The target was a bacterial acyl carrier protein, a small helical protein of the kind that holds acyl chains during biosynthesis. The site lay across short helices and loops, a hydrophobic patch bordered by polar residues.

Target sequence: MTQVDTSLSESIAKLIEQASSGLVTQQLALDERSNLLEKGFSSLSFLQLIDSIETTYGVYIDLEEDTTFLGRVSGIVRFLKEQNVE

Starting nanobody (VHH), numbered sequentially rather than by an antibody scheme: EVQLLESGGGEVQPGGSLRLSCAASGFTLSDYDNSWYRQAPGKQREWVSTIYKDGGLLYAESVKGRFTISRDNAKNTLYLQMSSLRAEDTAVYYCATFDLDSGGGTIKLRVYWGQGTLVTVKP

Structure prediction before any mutation:
């Protein structure tokens, strides 16, 4: 993970903690051994996360497409890089 | 067929009260998480409140203490009791049901929306 990836990962971990109202801490979010659903993300938490990612990075997440990438910080980082977000 | 139909909107004076209903058909509301959203003219849709399938409740800060979400499982109906209404509460109110499905390492989120009911709080 490059220096840029680490900074983006930390930003995303903050959004995850906010979207779950603290249920999933930044440290837990960065633990890639399990996905966010396994950590206790609810449907509302996923919608809040989607909204915050779209707002923060100016991207669109299409729920008709595969959304499994939302389950891990690394998946979200990969998605954002494909959208040319740094 | 899954349908969500809101009702109970109308015009009200500031400080007034309204009760919104969302009748569900084609599925059982209590098997899912259910929410109210609202959209004011020219603004993005805003989350208002959620009742989880386990009965837990959550409210947006802007409505805490004024709005109450509830669900009547026998009638398969979601409610939003609104009191102390303000001009900024003017919006079309939507109910939503969330279907979060997972398996084999996948995450699939689907959201079903009603058509909305207009609430107007006169200036």
């Amino acid at each position: 993970m490059t220096q840029v990836d680490t900074s983006l990962s930390e930003s995303i971990a903050k959004l995850i903690e906010q979207a779950s109202s603290g249920l999933v801490t930044q440290q837990l979010a960065l633990d890639e051994r399990s996905n966010l659903l396994e950590k206790g993300f609810s449907s509302l938490s996923f919608l809040q996360l989607i909204d915050s990612i779209e707002t923060t990075y100016g991207v669109y997440i299409d729920l008709e497409e595969d959304t499994t990438f939302l389950g891990r910080v690394s998946g979200i980082v990969r998605f954002l890089k494909e959208q040319n977000v740094e | 067929e899954v349908q969500l139909l809101e009702s109970g909107g109308g015009e009200v004076q500031p400080g007034g009260s309204l009760r919104l209903s969302c009748a569900a058909s084609g599925f059982t509301l209590s098997d899912y998480d259910n929410s109210w959203y609202r959209q004011a003219p020219g603004k993005q849709r805003e989350w208002v409140s959620t009742i989880y399938k386990d009965g837990g409740l959550l409210y947006a800060e802007s409505v805490k203490g004024r709005f109450t979400i509830s669900r009547d499982n026998a009638k398969n109906t979601l409610y939003l009791q609104m009191s102390s209404l303000r001009a900024e509460d003017t919006a079309v109110y939507y109910c939503a049901t969330f279907d979060l499905d997972s398996g084999g390492g996948t995450i699939k989120l689907r959201v079903y929306w009603g058509q909305g009911t207009l609430v107007t709080v006169k200036p």

All structures and effects described here were predicted by models, and none was tested at the bench.

Initially, the binder's framework W47 and CDR2 residues T50 and Y52 rested against target L44, while D33 in CDR1 hydrogen-bonded to target S43. CDR3 covered target S43, L44, F46, L47 and L63 with hydrophobic side chains. Each mutant was made from the incumbent, the best design so far, and compared with it.

## Mutant 1: positions 98 and 105

Swapping F to V at position 98 and G to L at position 105, both in CDR3, gave a far poorer predicted binder. F98 had lain against target S43, L44 and L47, while G105 grazed target T68. The mutant could not be placed reliably. Lost hydrophobic bulk or reduced loop flexibility could have been responsible.

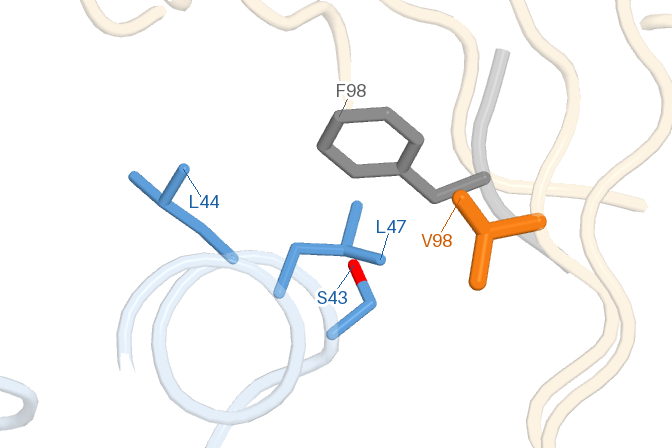
F to V at position 98, with the old side chain gray, the new one orange, and target S43, L44 and L47 blue. These views use one predicted model apiece and draw its polar contacts as dashes; the description keeps to bonds found in a majority of the models.

## Mutant 2: positions 52 and 98

With Y to D at position 52 and F to I at position 98, the design scored below the incumbent. Both aromatic rings had touched target L44, and no dependable binding mode emerged without them. A carboxylate is a poor partner for leucine, but this pair could not show which swap mattered.

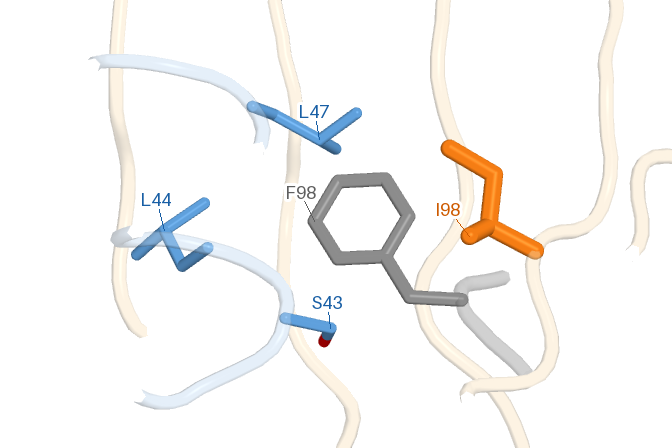
F to I at position 98, beside target S43, L44 and L47.

## Mutant 3: positions 33 and 106

D to K at position 33, with T to E at position 106 in CDR3, was predicted to weaken binding greatly. D33 had hydrogen-bonded to target S43, and T106 had skimmed target T68. The new contacts were uncertain, but lysine reverses aspartate's charge and cannot replace it as a hydrogen-bond acceptor.

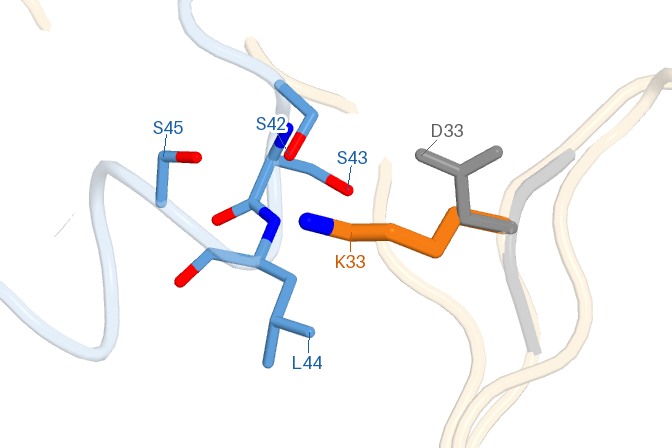
D to K at position 33, overlaid on the incumbent's pose near target S42, S43, L44 and S45.

## Mutant 4: position 106

Alone, T to E at position 106 underperformed in silico. No trustworthy complex emerged, which threonine's faint contact with target T68 did little to explain. The setback was smaller than in mutant 3, suggesting that binder K33 had done additional harm.

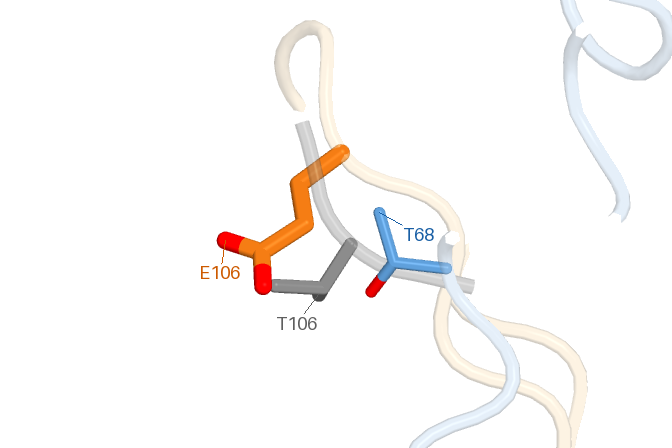
T to E at position 106, beside target T68.

## Mutant 5: positions 33 and 52

Predicted affinity was much lower after D to H at position 33 and Y to L at position 52. These swaps replaced partners of target S43 and L44, respectively, and left the binder's placement unresolved. Disturbing the hydrogen bond was again a plausible cause, though neither swap was isolated.

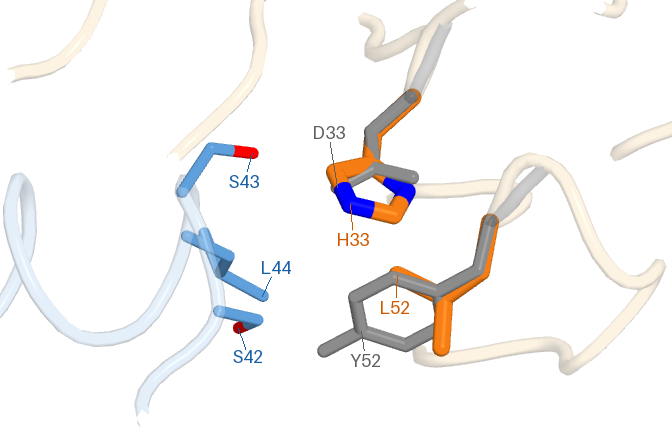
D to H at position 33 and Y to L at position 52, overlaid on the incumbent's pose near target S42, S43 and L44.

## Mutant 6: position 108

The CDR3 swap of K to V at position 108 scored far below the incumbent. K108 had only brushed target T67, and the mutant had no reliable pose, so contacts offered no explanation. Branched valine may have favored a different loop shape.

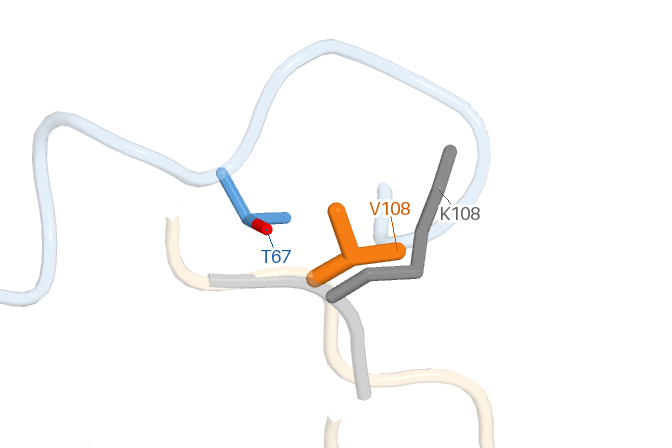
K to V at position 108, beside target T67.

## Mutant 7: positions 56 and 98

G to A at position 56 in CDR2, together with F to I at position 98, made a better predicted binder, which became the incumbent. Position 56 had no steady target contact before or after. I98 kept target S43 and L47 but gave up L44, while binder Y52 gained target S42 and binder L109 gained target L63.

Isoleucine may have preserved hydrophobic cover while letting its neighbors settle, although A56 could have helped indirectly. Since mutant 2 also carried I98, suspicion there shifted toward binder D52.

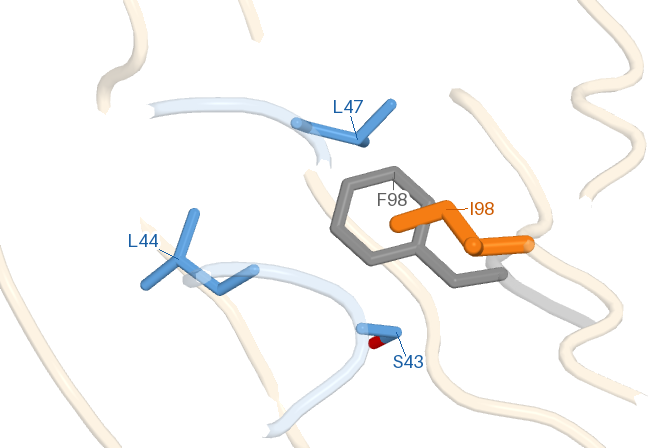
F to I at position 98, with target S43, L44 and L47.

## Mutant 8: positions 102 and 107

Two CDR3 swaps, S to N at position 102 and I to V at position 107, were predicted to strengthen binding, and both were kept. S102 had scarcely reached target L37. N102 packed against it and hydrogen-bonded to target N35 and E38, as suits a longer side chain whose amide both donates and accepts.

Binder I107 had touched target F46 and made backbone hydrogen bonds to T67 and T68. V107 lost those bonds, kept F46 and added target N35 and G71. Elsewhere, binder D33 packed against target S43, framework Y37 met target L47, and the binder's G105 backbone bonded to target N35, while binder L109 left target L47 and L63. The loop appeared to have reseated, with neither swap separately creditable.

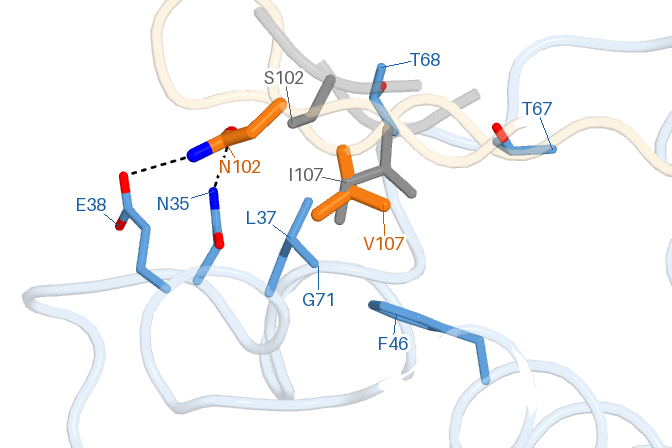
S to N at position 102 and I to V at position 107, among target N35, L37, E38, F46, T67, T68 and G71.

## Mutant 9: positions 100 and 105

Combining L to Y at position 100 with G to Y at position 105 underperformed badly in silico. In CDR3, L100 had nestled among target L37, S43 and F46, and the G105 backbone had bonded to target N35. No convincing pose remained, perhaps because the large rings crowded the site or distorted the loop.

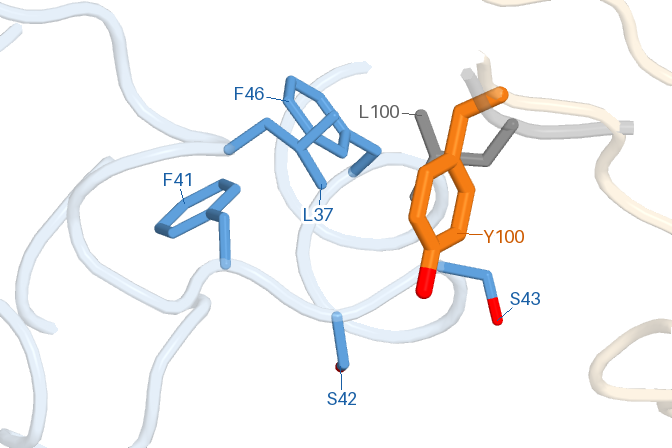
L to Y at position 100, near target L37, S43 and F46.

## Mutant 10: positions 107 and 109

V to L at position 107 and L to D at position 109 produced a much poorer predicted binder. V107 had fitted against target N35, F46 and G71, and the L109 backbone had bonded to target T67. The new arrangement was uncertain. Leucine may have fitted poorly, or aspartate may have been repelled by the target's nearby acidic loop.

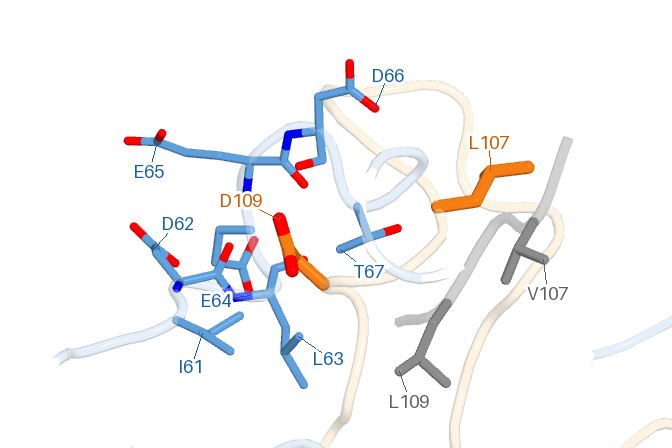
V to L at position 107 and L to D at position 109, overlaid on the incumbent's pose beside target I61 through T67.

## Mutant 11: position 106

Tried on the current incumbent, T to E at position 106 scored above it and was carried forward. Both threonine and glutamate lay against target T68, so the contacts did not explain the gain. The same swap had hurt in mutant 4, and the intervening changes had probably altered its surroundings. A swap's value could thus depend on the sequence that received it.

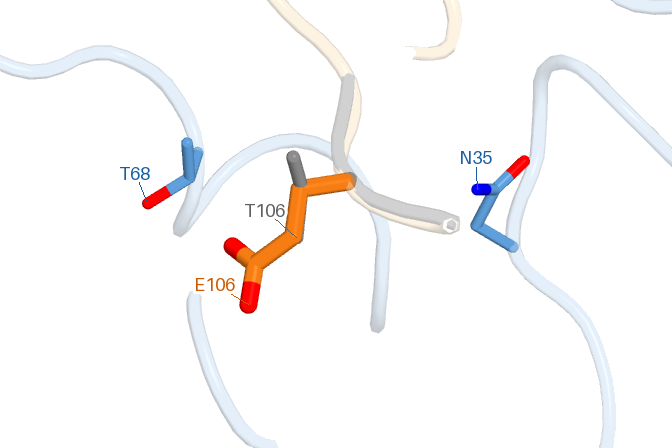
T to E at position 106, with target N35 and T68.

## Mutant 12: positions 52 and 106

After Y to H at position 52 and E to R at position 106, predicted affinity was far lower. Y52 had lightly touched target S42, S43 and L44, whereas H52 held no steady contact. R106 merely grazed target N35 and T68, giving up glutamate's packing on T68. A salt bridge from binder R110 to target E64 also disappeared. Either swap might have unsettled the interface.

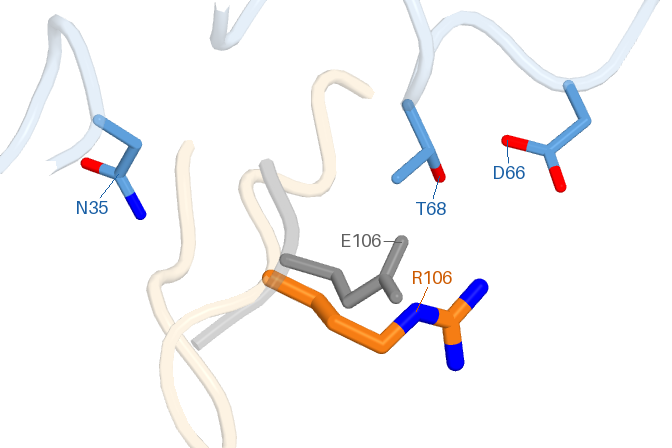
E to R at position 106, near target N35, D66 and T68.

## Mutant 13: positions 52 and 107

Y to D at position 52 with V to I at position 107 scored far below the incumbent. D52 only skimmed target L44, while I107 retained valine's partners and added target L37, T68 and L70. In the binder's framework, Y37 moved from target L47 to L63, Q44 met target Y60, and R45 formed a salt bridge with target E64. Binder W47 lost target L44, and binder I98 lost target S43. The nanobody seemed to have shifted, gaining contacts at the expense of central ones.

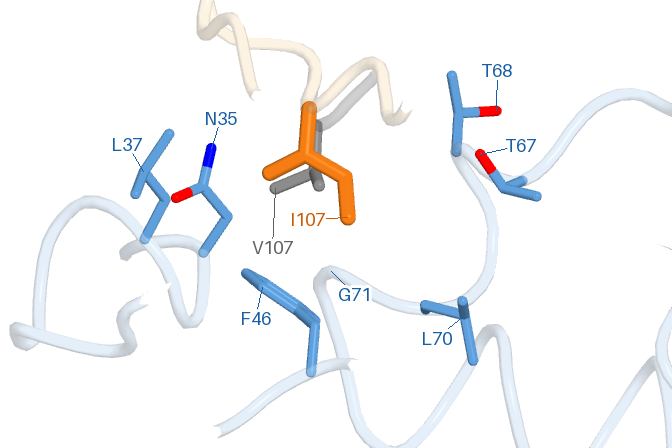
V to I at position 107, among target N35, L37, F46, T68, L70 and G71.

## Mutant 14: positions 100 and 107

L to S at position 100 and V to L at position 107 were predicted to weaken binding sharply. Both original side chains had covered target F46, and the mutant could not be positioned with confidence. Small, polar serine probably left that patch underfilled, although L107, shared with mutant 10, was also suspect.

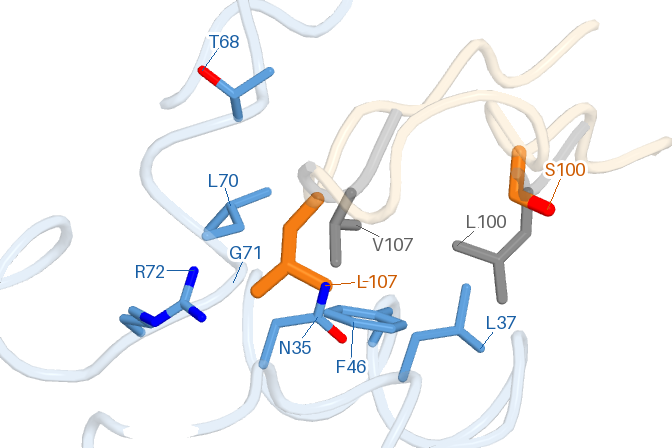
L to S at position 100 and V to L at position 107, overlaid on the incumbent's pose near target N35, L37, F46 and G71.

## Mutant 15: position 52

By itself, Y to D at position 52 gave a far poorer predicted binder. Tyrosine's light contacts with target S42, S43 and L44 vanished, as did the bridge from binder R110 to target E64. This swap could therefore have accounted for mutant 13's result. The ring apparently mattered more than its contacts implied, perhaps by supporting the binder's orientation.

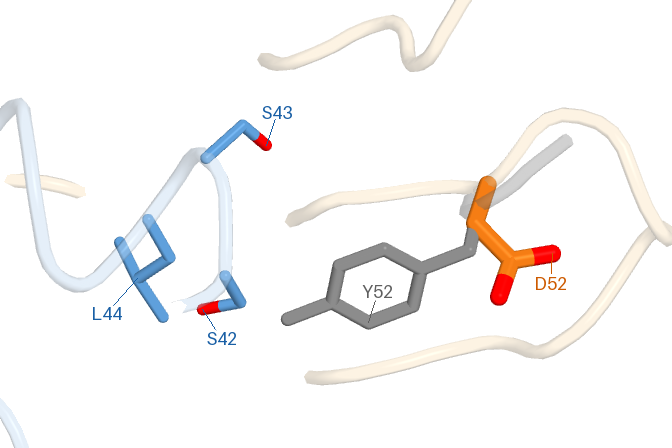
Y to D at position 52, beside target S42, S43 and L44.

## Mutant 16: position 58

The CDR2 swap of L to A at position 58 scored about level with the incumbent and was not adopted. Leucine had just reached target L44, and alanine made no lasting contact. That marginal touch appeared dispensable.

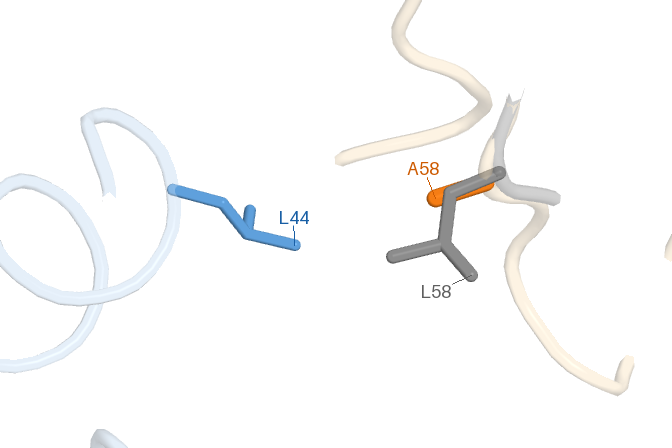
L to A at position 58, beside target L44.

## Mutant 17: position 109

L to K at position 109 underperformed severely in silico. L109 had bonded to target T67 through its backbone, and the mutant yielded no credible pose. With aspartate also present in an unsuccessful mutant, loss of hydrophobic character seemed a likelier explanation than the sign of the charge.

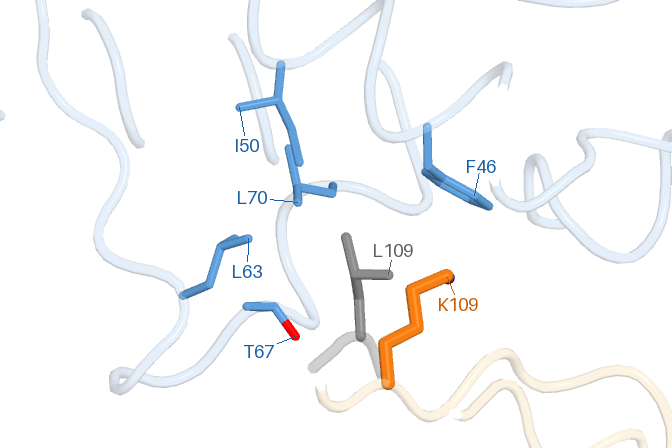
L to K at position 109, overlaid on the incumbent's pose near target F46, I50, L63, T67 and L70.

## The resulting design and its lessons

Mutant 11 was the best overall, a far better predicted binder than the start, with an interface modelled at moderate confidence. It carried G to A at position 56, F to I at position 98, S to N at position 102, T to E at position 106 and I to V at position 107.

Final sequence: EVQLLESGGGEVQPGGSLRLSCAASGFTLSDYDNSWYRQAPGKQREWVSTIYKDGALLYAESVKGRFTISRDNAKNTLYLQMSSLRAEDTAVYYCATIDLDNGGGEVKLRVYWGQGTLVTVKP

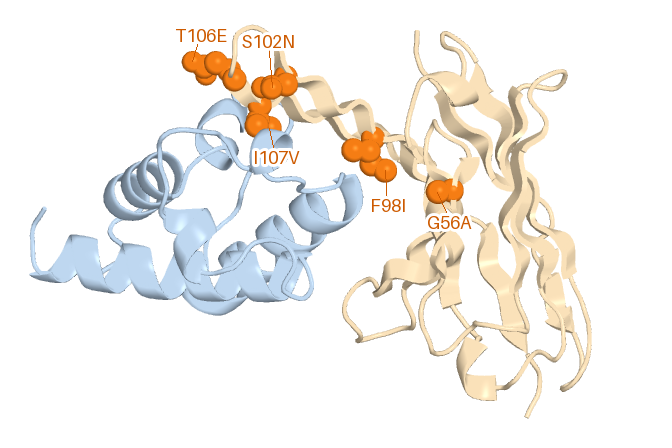
The final complex, with the target pale blue, the binder pale orange and side chains that differ from the start as orange spheres.

The predictions favored aliphatic CDR3 side chains over the target's hydrophobic patch: I98 and V111 on target L47, and L100 and V107 on target F46. The binder's framework aromatics Y37 and W47 covered target L47 and L44, respectively.

Around that patch, they favored polar partners: binder D33 for target S43, an amide at 102 for target N35 and E38, and binder R110 for target E64. The binder's backbone at G105 and L109 bonded to target N35 and T67. Glutamate at 106 helped only in the later background, and the other retained swaps were supported only as pairs.

The predictions argued most directly against aspartate at binder position 52, valine at 108 and lysine at 109. Paired swaps also cautioned against replacing D33, enlarging G105, putting leucine at 107, or making position 100 aromatic or small and polar. They favored keeping tyrosine at 52 and a hydrophobic residue at 109, even though those side chains ended with little direct target contact.